Reading the interface between an antibody and an anti-sigma factor antagonist

The target is an anti-sigma factor antagonist from Cytophagales: MVEISTKEEADYCLIEVNGEVDASSSIELDDAIKAALEKKLNLLIDLQKLDYISSAGLGVFISYLEEFKENERKMILFGLQPKVREVFEILGLQHIIKMVDTKSEGIDAV

The starting binder is an antibody Fv: VH: EVQLVESGGGLVQPGGSLRLSCAASGFTDRYVTIHWVRQSPGKGLEWVARIILHNGITRYADSVKGRFTISADTSKNTAYLQMNSLRAEDTAIYYCSRSEYGYFSYFEYWGQGTLVTVSS VL: DIQMTQSPILLSASVGDRVTITCRASQDISILLAWYQQRTNGSPRLLIYSASNLQSGVPSRFSGSRSGTDFTLTISSLQPEDEADYYCQQGLVGPYTFGAGTKVEIK

The site is mostly helical. It includes the target's acidic Asp30, Asp31, Glu66, Glu67 and Glu70, and its hydrophobic Ile27, Ile62, Leu91 and Ile96. Numbering runs sequentially along each chain, and antibody residues are marked heavy-chain or light-chain. Every structure and binding effect here, however plausible, is computed rather than measured. Each design is built on and compared with the current lead, initially the starting antibody.

Q: Heavy-chain Arg30 grazes target Ile27. Heavy-chain His54 packs against Ile27 and Asp30 and hydrogen-bonds to Asp31, while heavy-chain Phe104 rests on Gly59 and Ile62. Make a call on arginine 30 to valine, histidine 54 to arginine and phenylalanine 104 to tryptophan together: keep, cut, or indifferent?

A: Cut; predicted binding worsens sharply, and no reliable pose emerges. The larger side chains may not fit, but no single mutation can be blamed.

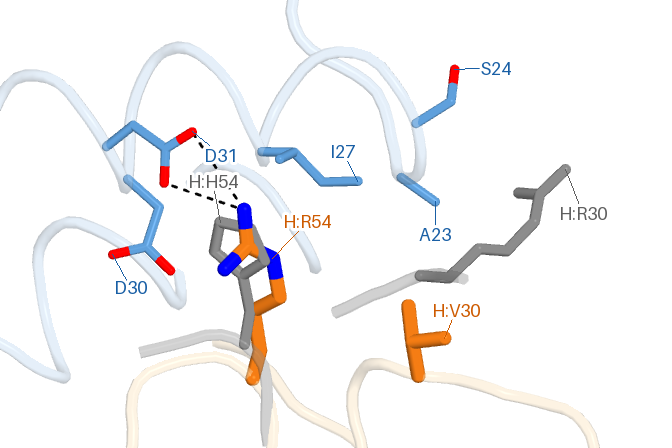
Heavy-chain histidine 54 to arginine and arginine 30 to valine near target Ile27, Asp30 and Asp31, with old side chains gray, new ones orange and target residues blue. Throughout, dashed lines are the polar contacts of just the one model drawn; the description keeps to bonds found in a majority of the models.

Q: Heavy-chain Arg59 forms salt bridges with target Glu66, Glu67 and Glu70. Should arginine 59 to serine be avoided?

A: Yes, predicted binding drops. Serine makes no lasting contact, probably being too short and lacking the charge to engage the glutamates. New hydrogen bonds from heavy-chain Tyr31 to the backbone of target Ala23 and Ser24 do not compensate.

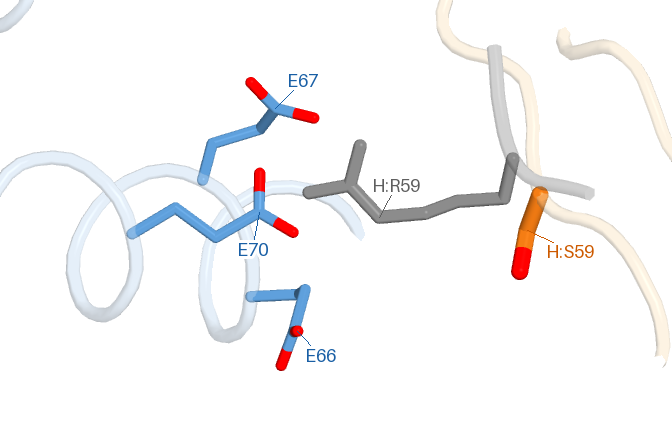
Heavy-chain arginine 59 to serine beside target Glu66, Glu67 and Glu70.

Q: Heavy-chain Asn55 hydrogen-bonds to target Asp30 and, through backbone, to Lys34. Would asparagine 55 to tyrosine be a gain or a loss for binding?

A: A large predicted loss, with no trustworthy pose. The position seems to need a compact polar side chain, whose bonding a bulky ring cannot reproduce.

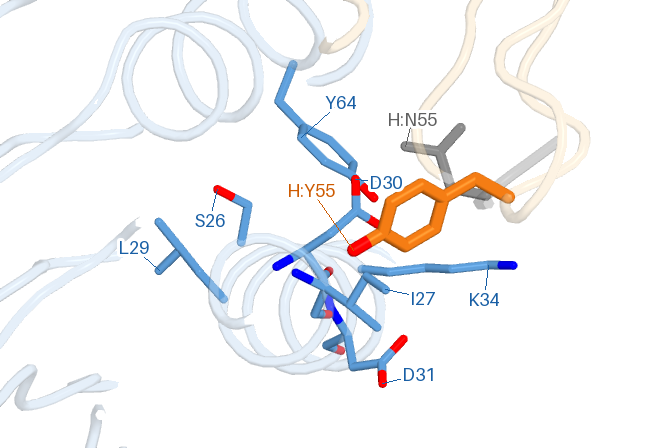
Heavy-chain asparagine 55 to tyrosine, laid onto the earlier pose near target Asp30, Lys34 and Tyr64.

Q: Heavy-chain Asn55 bonds to target Asp30, heavy-chain Tyr101 packs against Ala56, and light-chain Ser30 bonds to the Ile90 backbone. Keep, cut, or indifferent on asparagine 55 to methionine, tyrosine 101 to glutamate and serine 30 to tyrosine together?

A: Cut; modelled binding falls steeply and the pose is uncertain. Losing the asparagine is a plausible cause, though the other mutations may contribute.

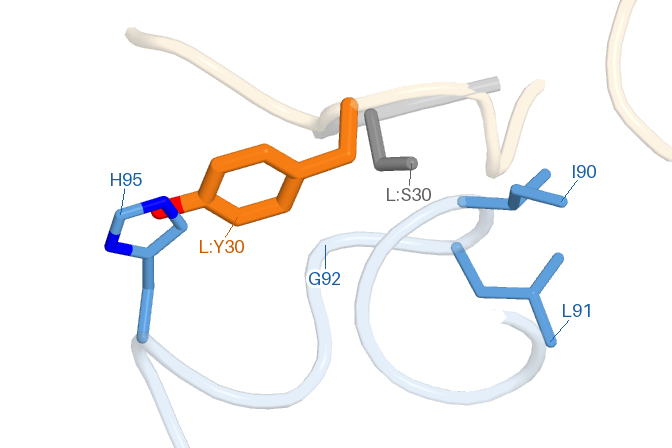
Light-chain serine 30 to tyrosine near target Ile90, Leu91, Gly92 and His95.

Q: Heavy-chain Arg59 pairs with the target's glutamate cluster. Should arginine 59 to glutamate be avoided?

A: Yes, computed binding declines. Glutamate holds no steady contact, although heavy-chain Tyr103 gains a backbone bond to target Ser55. Since serine also fares worse, the missing salt bridges may matter more than any repulsion.

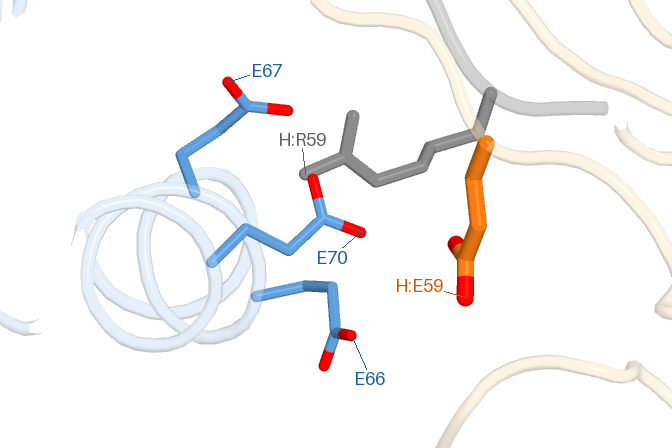
Heavy-chain arginine 59 to glutamate beside target Glu66, Glu67 and Glu70.

Q: Heavy-chain Gly102 brushes target Ser55 and Ala56. Would glycine 102 to aspartate be a gain or a loss?

A: A predicted loss. Aspartate only grazes Ser55, and heavy-chain Arg59 loses its salt bridge to Glu70. A charge without a partner may be costly here.

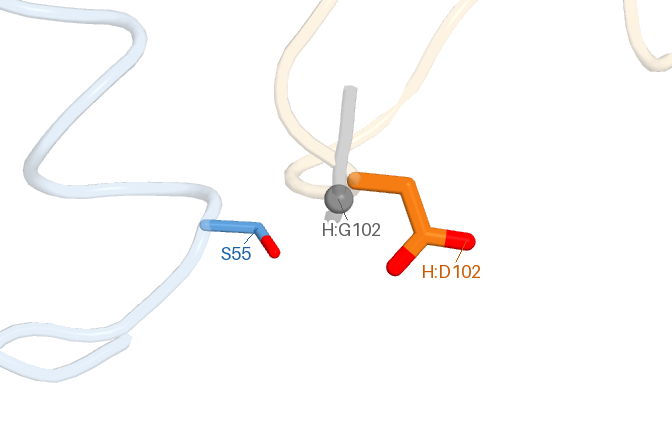
Heavy-chain glycine 102 to aspartate beside target Ser55.

Q: Heavy-chain Arg30, Tyr103 and Phe104 touch target Ile27, Leu91 and the Gly59–Ile62 patch, respectively. What is your call on arginine 30 to asparagine, tyrosine 103 to histidine and phenylalanine 104 to leucine together?

A: Indifferent; predicted binding is about flat, so the lead stands. Asparagine and histidine make no steady contact, and leucine just reaches Gly59. Light-chain Ser30 also loses its bond to Ile90. New packing of heavy-chain Asn55 on Lys34 and light-chain Val93 on Glu66 may offset these losses.

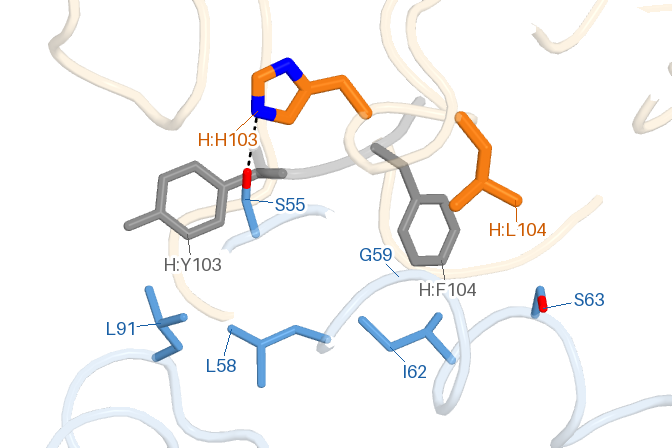
Heavy-chain phenylalanine 104 to leucine and tyrosine 103 to histidine near target Gly59, Ile62 and Leu91.

Q: Light-chain Ser30 hydrogen-bonds to the backbone of target Ile90. Should serine 30 to alanine be avoided?

A: No, it boosts predicted binding and becomes the current lead. Alanine packs against target Gly92, and heavy-chain Asn55 now packs against Lys34. A methyl group may suit this largely nonpolar corner better than a hydroxyl that must shed water to bond.

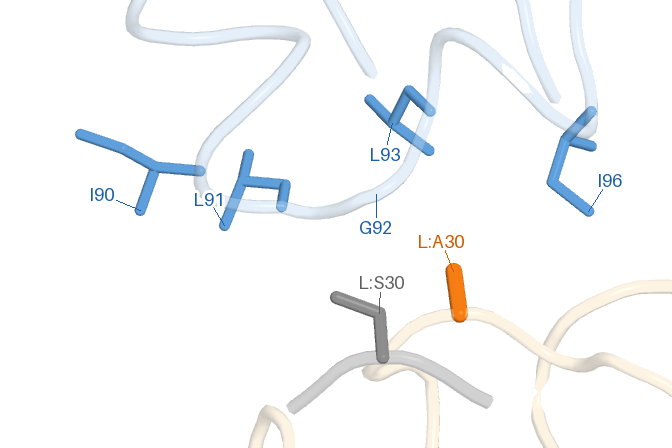
Light-chain serine 30 to alanine near target Ile90, Leu91 and Gly92.

Q: Heavy-chain Arg59 still bridges target Glu66, Glu67 and Glu70. Would arginine 59 to alanine be a gain or a loss?

A: A large computed loss. Alanine has no stable contact, and heavy-chain Asn55 loses its packing on Lys34 and a hydrogen bond to Tyr64. The arginine probably helps anchor the whole CDR-H2 loop.

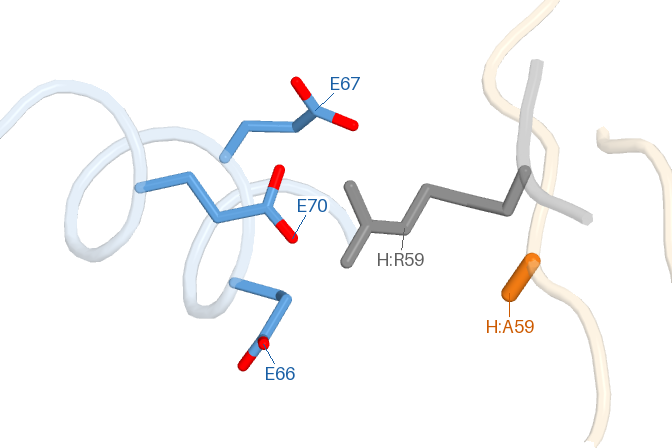
Heavy-chain arginine 59 to alanine beside target Glu66, Glu67 and Glu70.

Q: Light-chain Gly94 makes a backbone hydrogen bond to target Glu66. Keep, cut, or indifferent on glycine 94 to threonine?

A: Keep; predicted binding improves, and this is the new lead. Threonine retains the backbone bond, adds a side-chain bond and packs against Glu66. Its hydroxyl suits a carboxylate, apparently enough to outweigh heavy-chain Arg59 losing its salt bridge to that residue.

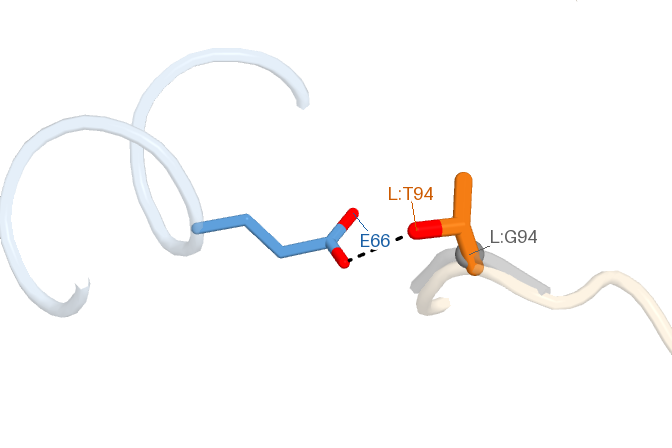
Light-chain glycine 94 to threonine beside target Glu66.

Q: In the current lead, heavy-chain Gly102 shares a backbone hydrogen bond with target Gly59. Should glycine 102 to alanine be avoided?

A: Not necessarily; it is predicted to be neutral, and the lead stays. Alanine only skims Ser55 and Gly59, and heavy-chain Tyr103 stops packing on Ser55. The lost contacts seem to contribute little.

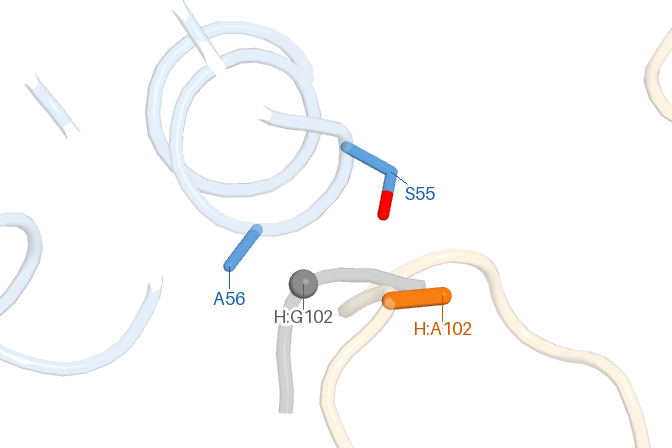
Heavy-chain glycine 102 to alanine near target Ser55 and Ala56, with the old binder laid onto the new pose.

Q: Light-chain Ile31 packs against target Leu91. Would isoleucine 31 to valine be a gain or a loss?

A: A predicted gain, carried forward as the lead. Valine keeps the packing and adds a backbone-to-backbone hydrogen bond with Leu91. The shorter side chain probably lets the two backbones approach.

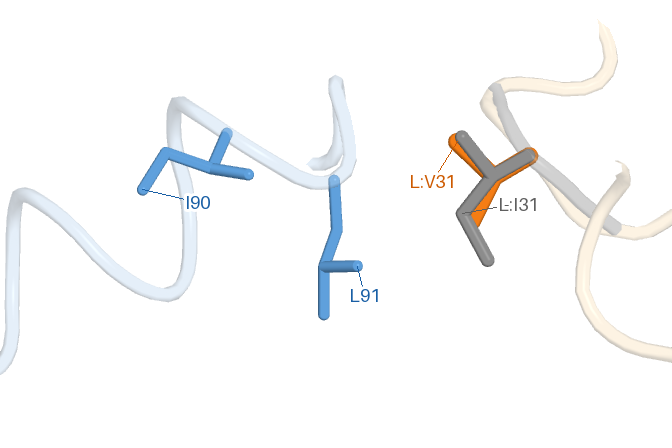
Light-chain isoleucine 31 to valine beside target Ile90 and Leu91.

Q: Heavy-chain His54 contacts target Ile27, Asp30 and Asp31, heavy-chain Ile57 packs against Tyr64 and Glu67, and light-chain Leu92 meets Ile96. What is your call on histidine 54 to tyrosine, isoleucine 57 to valine and leucine 92 to tyrosine together?

A: Cut; expected binding is much weaker, with no dependable pose. The tyrosines may crowd the interface, but the three effects cannot be separated.

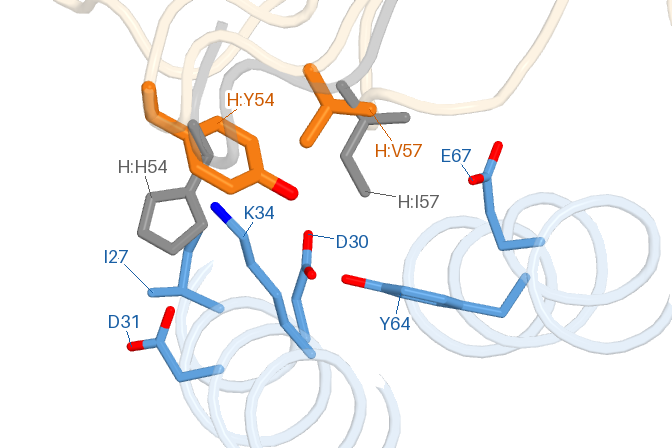
Heavy-chain histidine 54 to tyrosine and isoleucine 57 to valine, laid onto the earlier pose near target Asp30, Asp31, Tyr64 and Glu67.

Q: Light-chain Val93 packs against target Glu66. Should valine 93 to phenylalanine be avoided?

A: Not necessarily; modelled binding hardly changes, so valine stays. The ring reaches Leu65 as well as Glu66, while heavy-chain Tyr103 loses a hydrogen bond to Ser55. There seems to be room for bulk, but little reward.

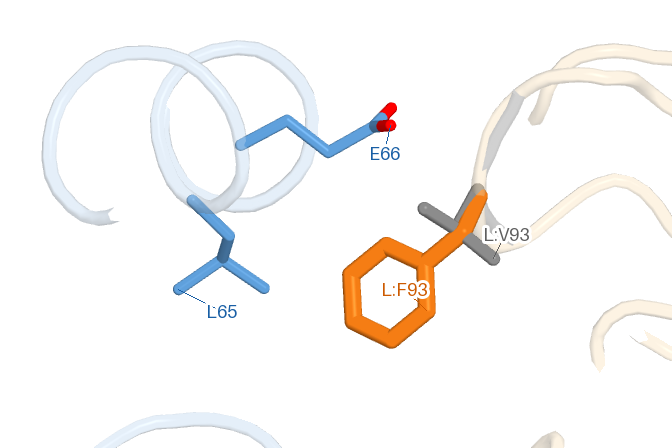
Light-chain valine 93 to phenylalanine beside target Leu65 and Glu66.

Q: Heavy-chain Asn55 bonds to target Asp30, Lys34 and Tyr64, heavy-chain Phe104 packs against Ile62, and light-chain Val31 packs and bonds with Leu91. Would asparagine 55 to glycine, phenylalanine 104 to leucine and valine 31 to isoleucine together be a gain or a loss?

A: A large predicted loss. Glycine merely grazes Lys34, leucine shifts to Ser55, and isoleucine packs on Leu91 without the backbone bond. Heavy-chain Tyr101 also loses Asp30 and Val60. Removing the asparagine's bonds likely hurts, as may undoing the valine gain.

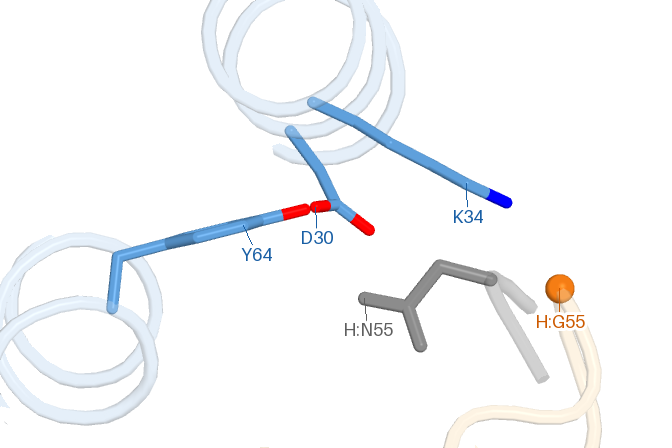
Heavy-chain asparagine 55 to glycine near target Asp30, Lys34 and Tyr64.

Q: Heavy-chain Tyr31 packs against target Ala23, Ser24 and Ile27. Heavy-chain Tyr103 packs and bonds with Ser55, as light-chain Thr94 does with Glu66. Keep, cut, or indifferent on tyrosine 31 to aspartate, tyrosine 103 to arginine and threonine 94 to serine together?

A: Keep; predicted binding improves, and all three enter the lead. Aspartate still touches Ile27, and serine preserves both bonds to Glu66. Arginine lies across Gly59 and Val60, hydrogen-bonds to Ser63 and forms a salt bridge with Asp30, while heavy-chain Tyr101 gives up Asp30 and Val60. The new charge pair is an appealing explanation, but it is not tested alone.

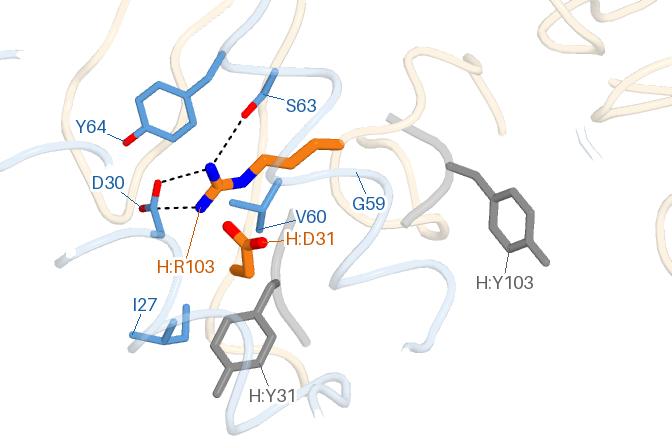
Heavy-chain tyrosine 103 to arginine and tyrosine 31 to aspartate near target Ile27, Asp30, Val60 and Ser63, with the old binder laid onto the new pose.

Q: Light-chain Asp28, Ala30 and Ser94 contact target Ile96, Gly92 and Glu66, respectively. Should aspartate 28 to threonine, alanine 30 to phenylalanine and serine 94 to asparagine together be avoided?

A: Yes, computed binding drops sharply and the antibody sits differently. Threonine has no steady contact, phenylalanine lands on Ile62, and asparagine bonds to Glu66 without the backbone bond. The ring may be too large to fit beside Gly92, though it is not the only suspect.

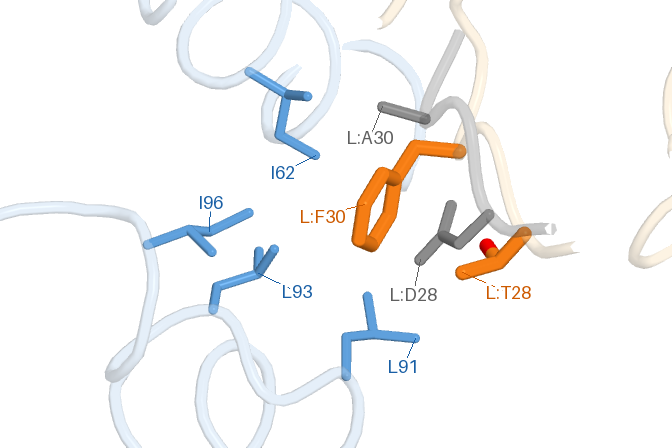
Light-chain alanine 30 to phenylalanine and aspartate 28 to threonine near target Ile62, Leu91 and Ile96, with the old binder laid onto the new pose.

Q: Heavy-chain Gly102 now has no lasting target contact. Would glycine 102 to alanine be a gain or a loss in this setting?

A: Neither one, by prediction, and glycine stays. Alanine lightly touches target Ser55 and Ala56, suggesting that a methyl group fits but adds little.

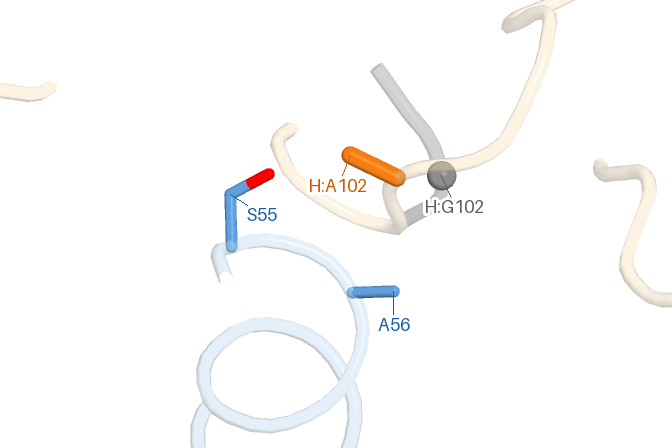
Heavy-chain glycine 102 to alanine beside target Ser55 and Ala56.

The best design overall is the current lead: VH: EVQLVESGGGLVQPGGSLRLSCAASGFTDRDVTIHWVRQSPGKGLEWVARIILHNGITRYADSVKGRFTISADTSKNTAYLQMNSLRAEDTAIYYCSRSEYGRFSYFEYWGQGTLVTVSS VL: DIQMTQSPILLSASVGDRVTITCRASQDIAVLLAWYQQRTNGSPRLLIYSASNLQSGVPSRFSGSRSGTDFTLTISSLQPEDEADYYCQQGLVSPYTFGAGTKVEIK

It carries heavy-chain Asp31 and Arg103 and light-chain Ala30, Val31 and Ser94. It is predicted to bind far better than the starting antibody, and its interface is modelled with confidence.

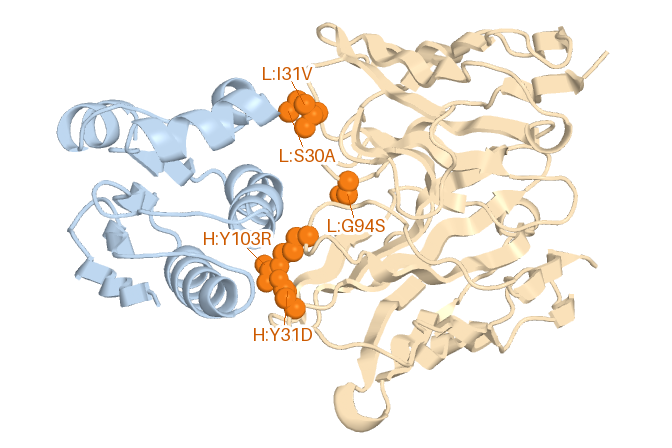
The final complex, with the target pale blue, the antibody pale orange and side chains that differ from the start as orange spheres.

The predictions favor a binder that meets this target's acids with positive charges and hydrogen-bond donors. The clearest cases are arginine at heavy-chain 59, facing target Glu67 and Glu70, and asparagine at heavy-chain 55, bonding to Asp30 and Tyr64. A small hydroxyl side chain at light-chain 94 suits Glu66. Heavy-chain His54 and Arg103 also engage the target's aspartates, though neither is tested alone.

Around target Leu91 and Gly92, the predictions favor small nonpolar residues, alanine at light-chain 30 and valine at 31. Heavy-chain Ile57 and Phe104 and light-chain Leu92 supply further packing. They argue against replacing heavy-chain Arg59 or Asn55 and against aspartate at heavy-chain 102. With less certainty, they also disfavor large side chains at heavy-chain 54 and light-chain 30.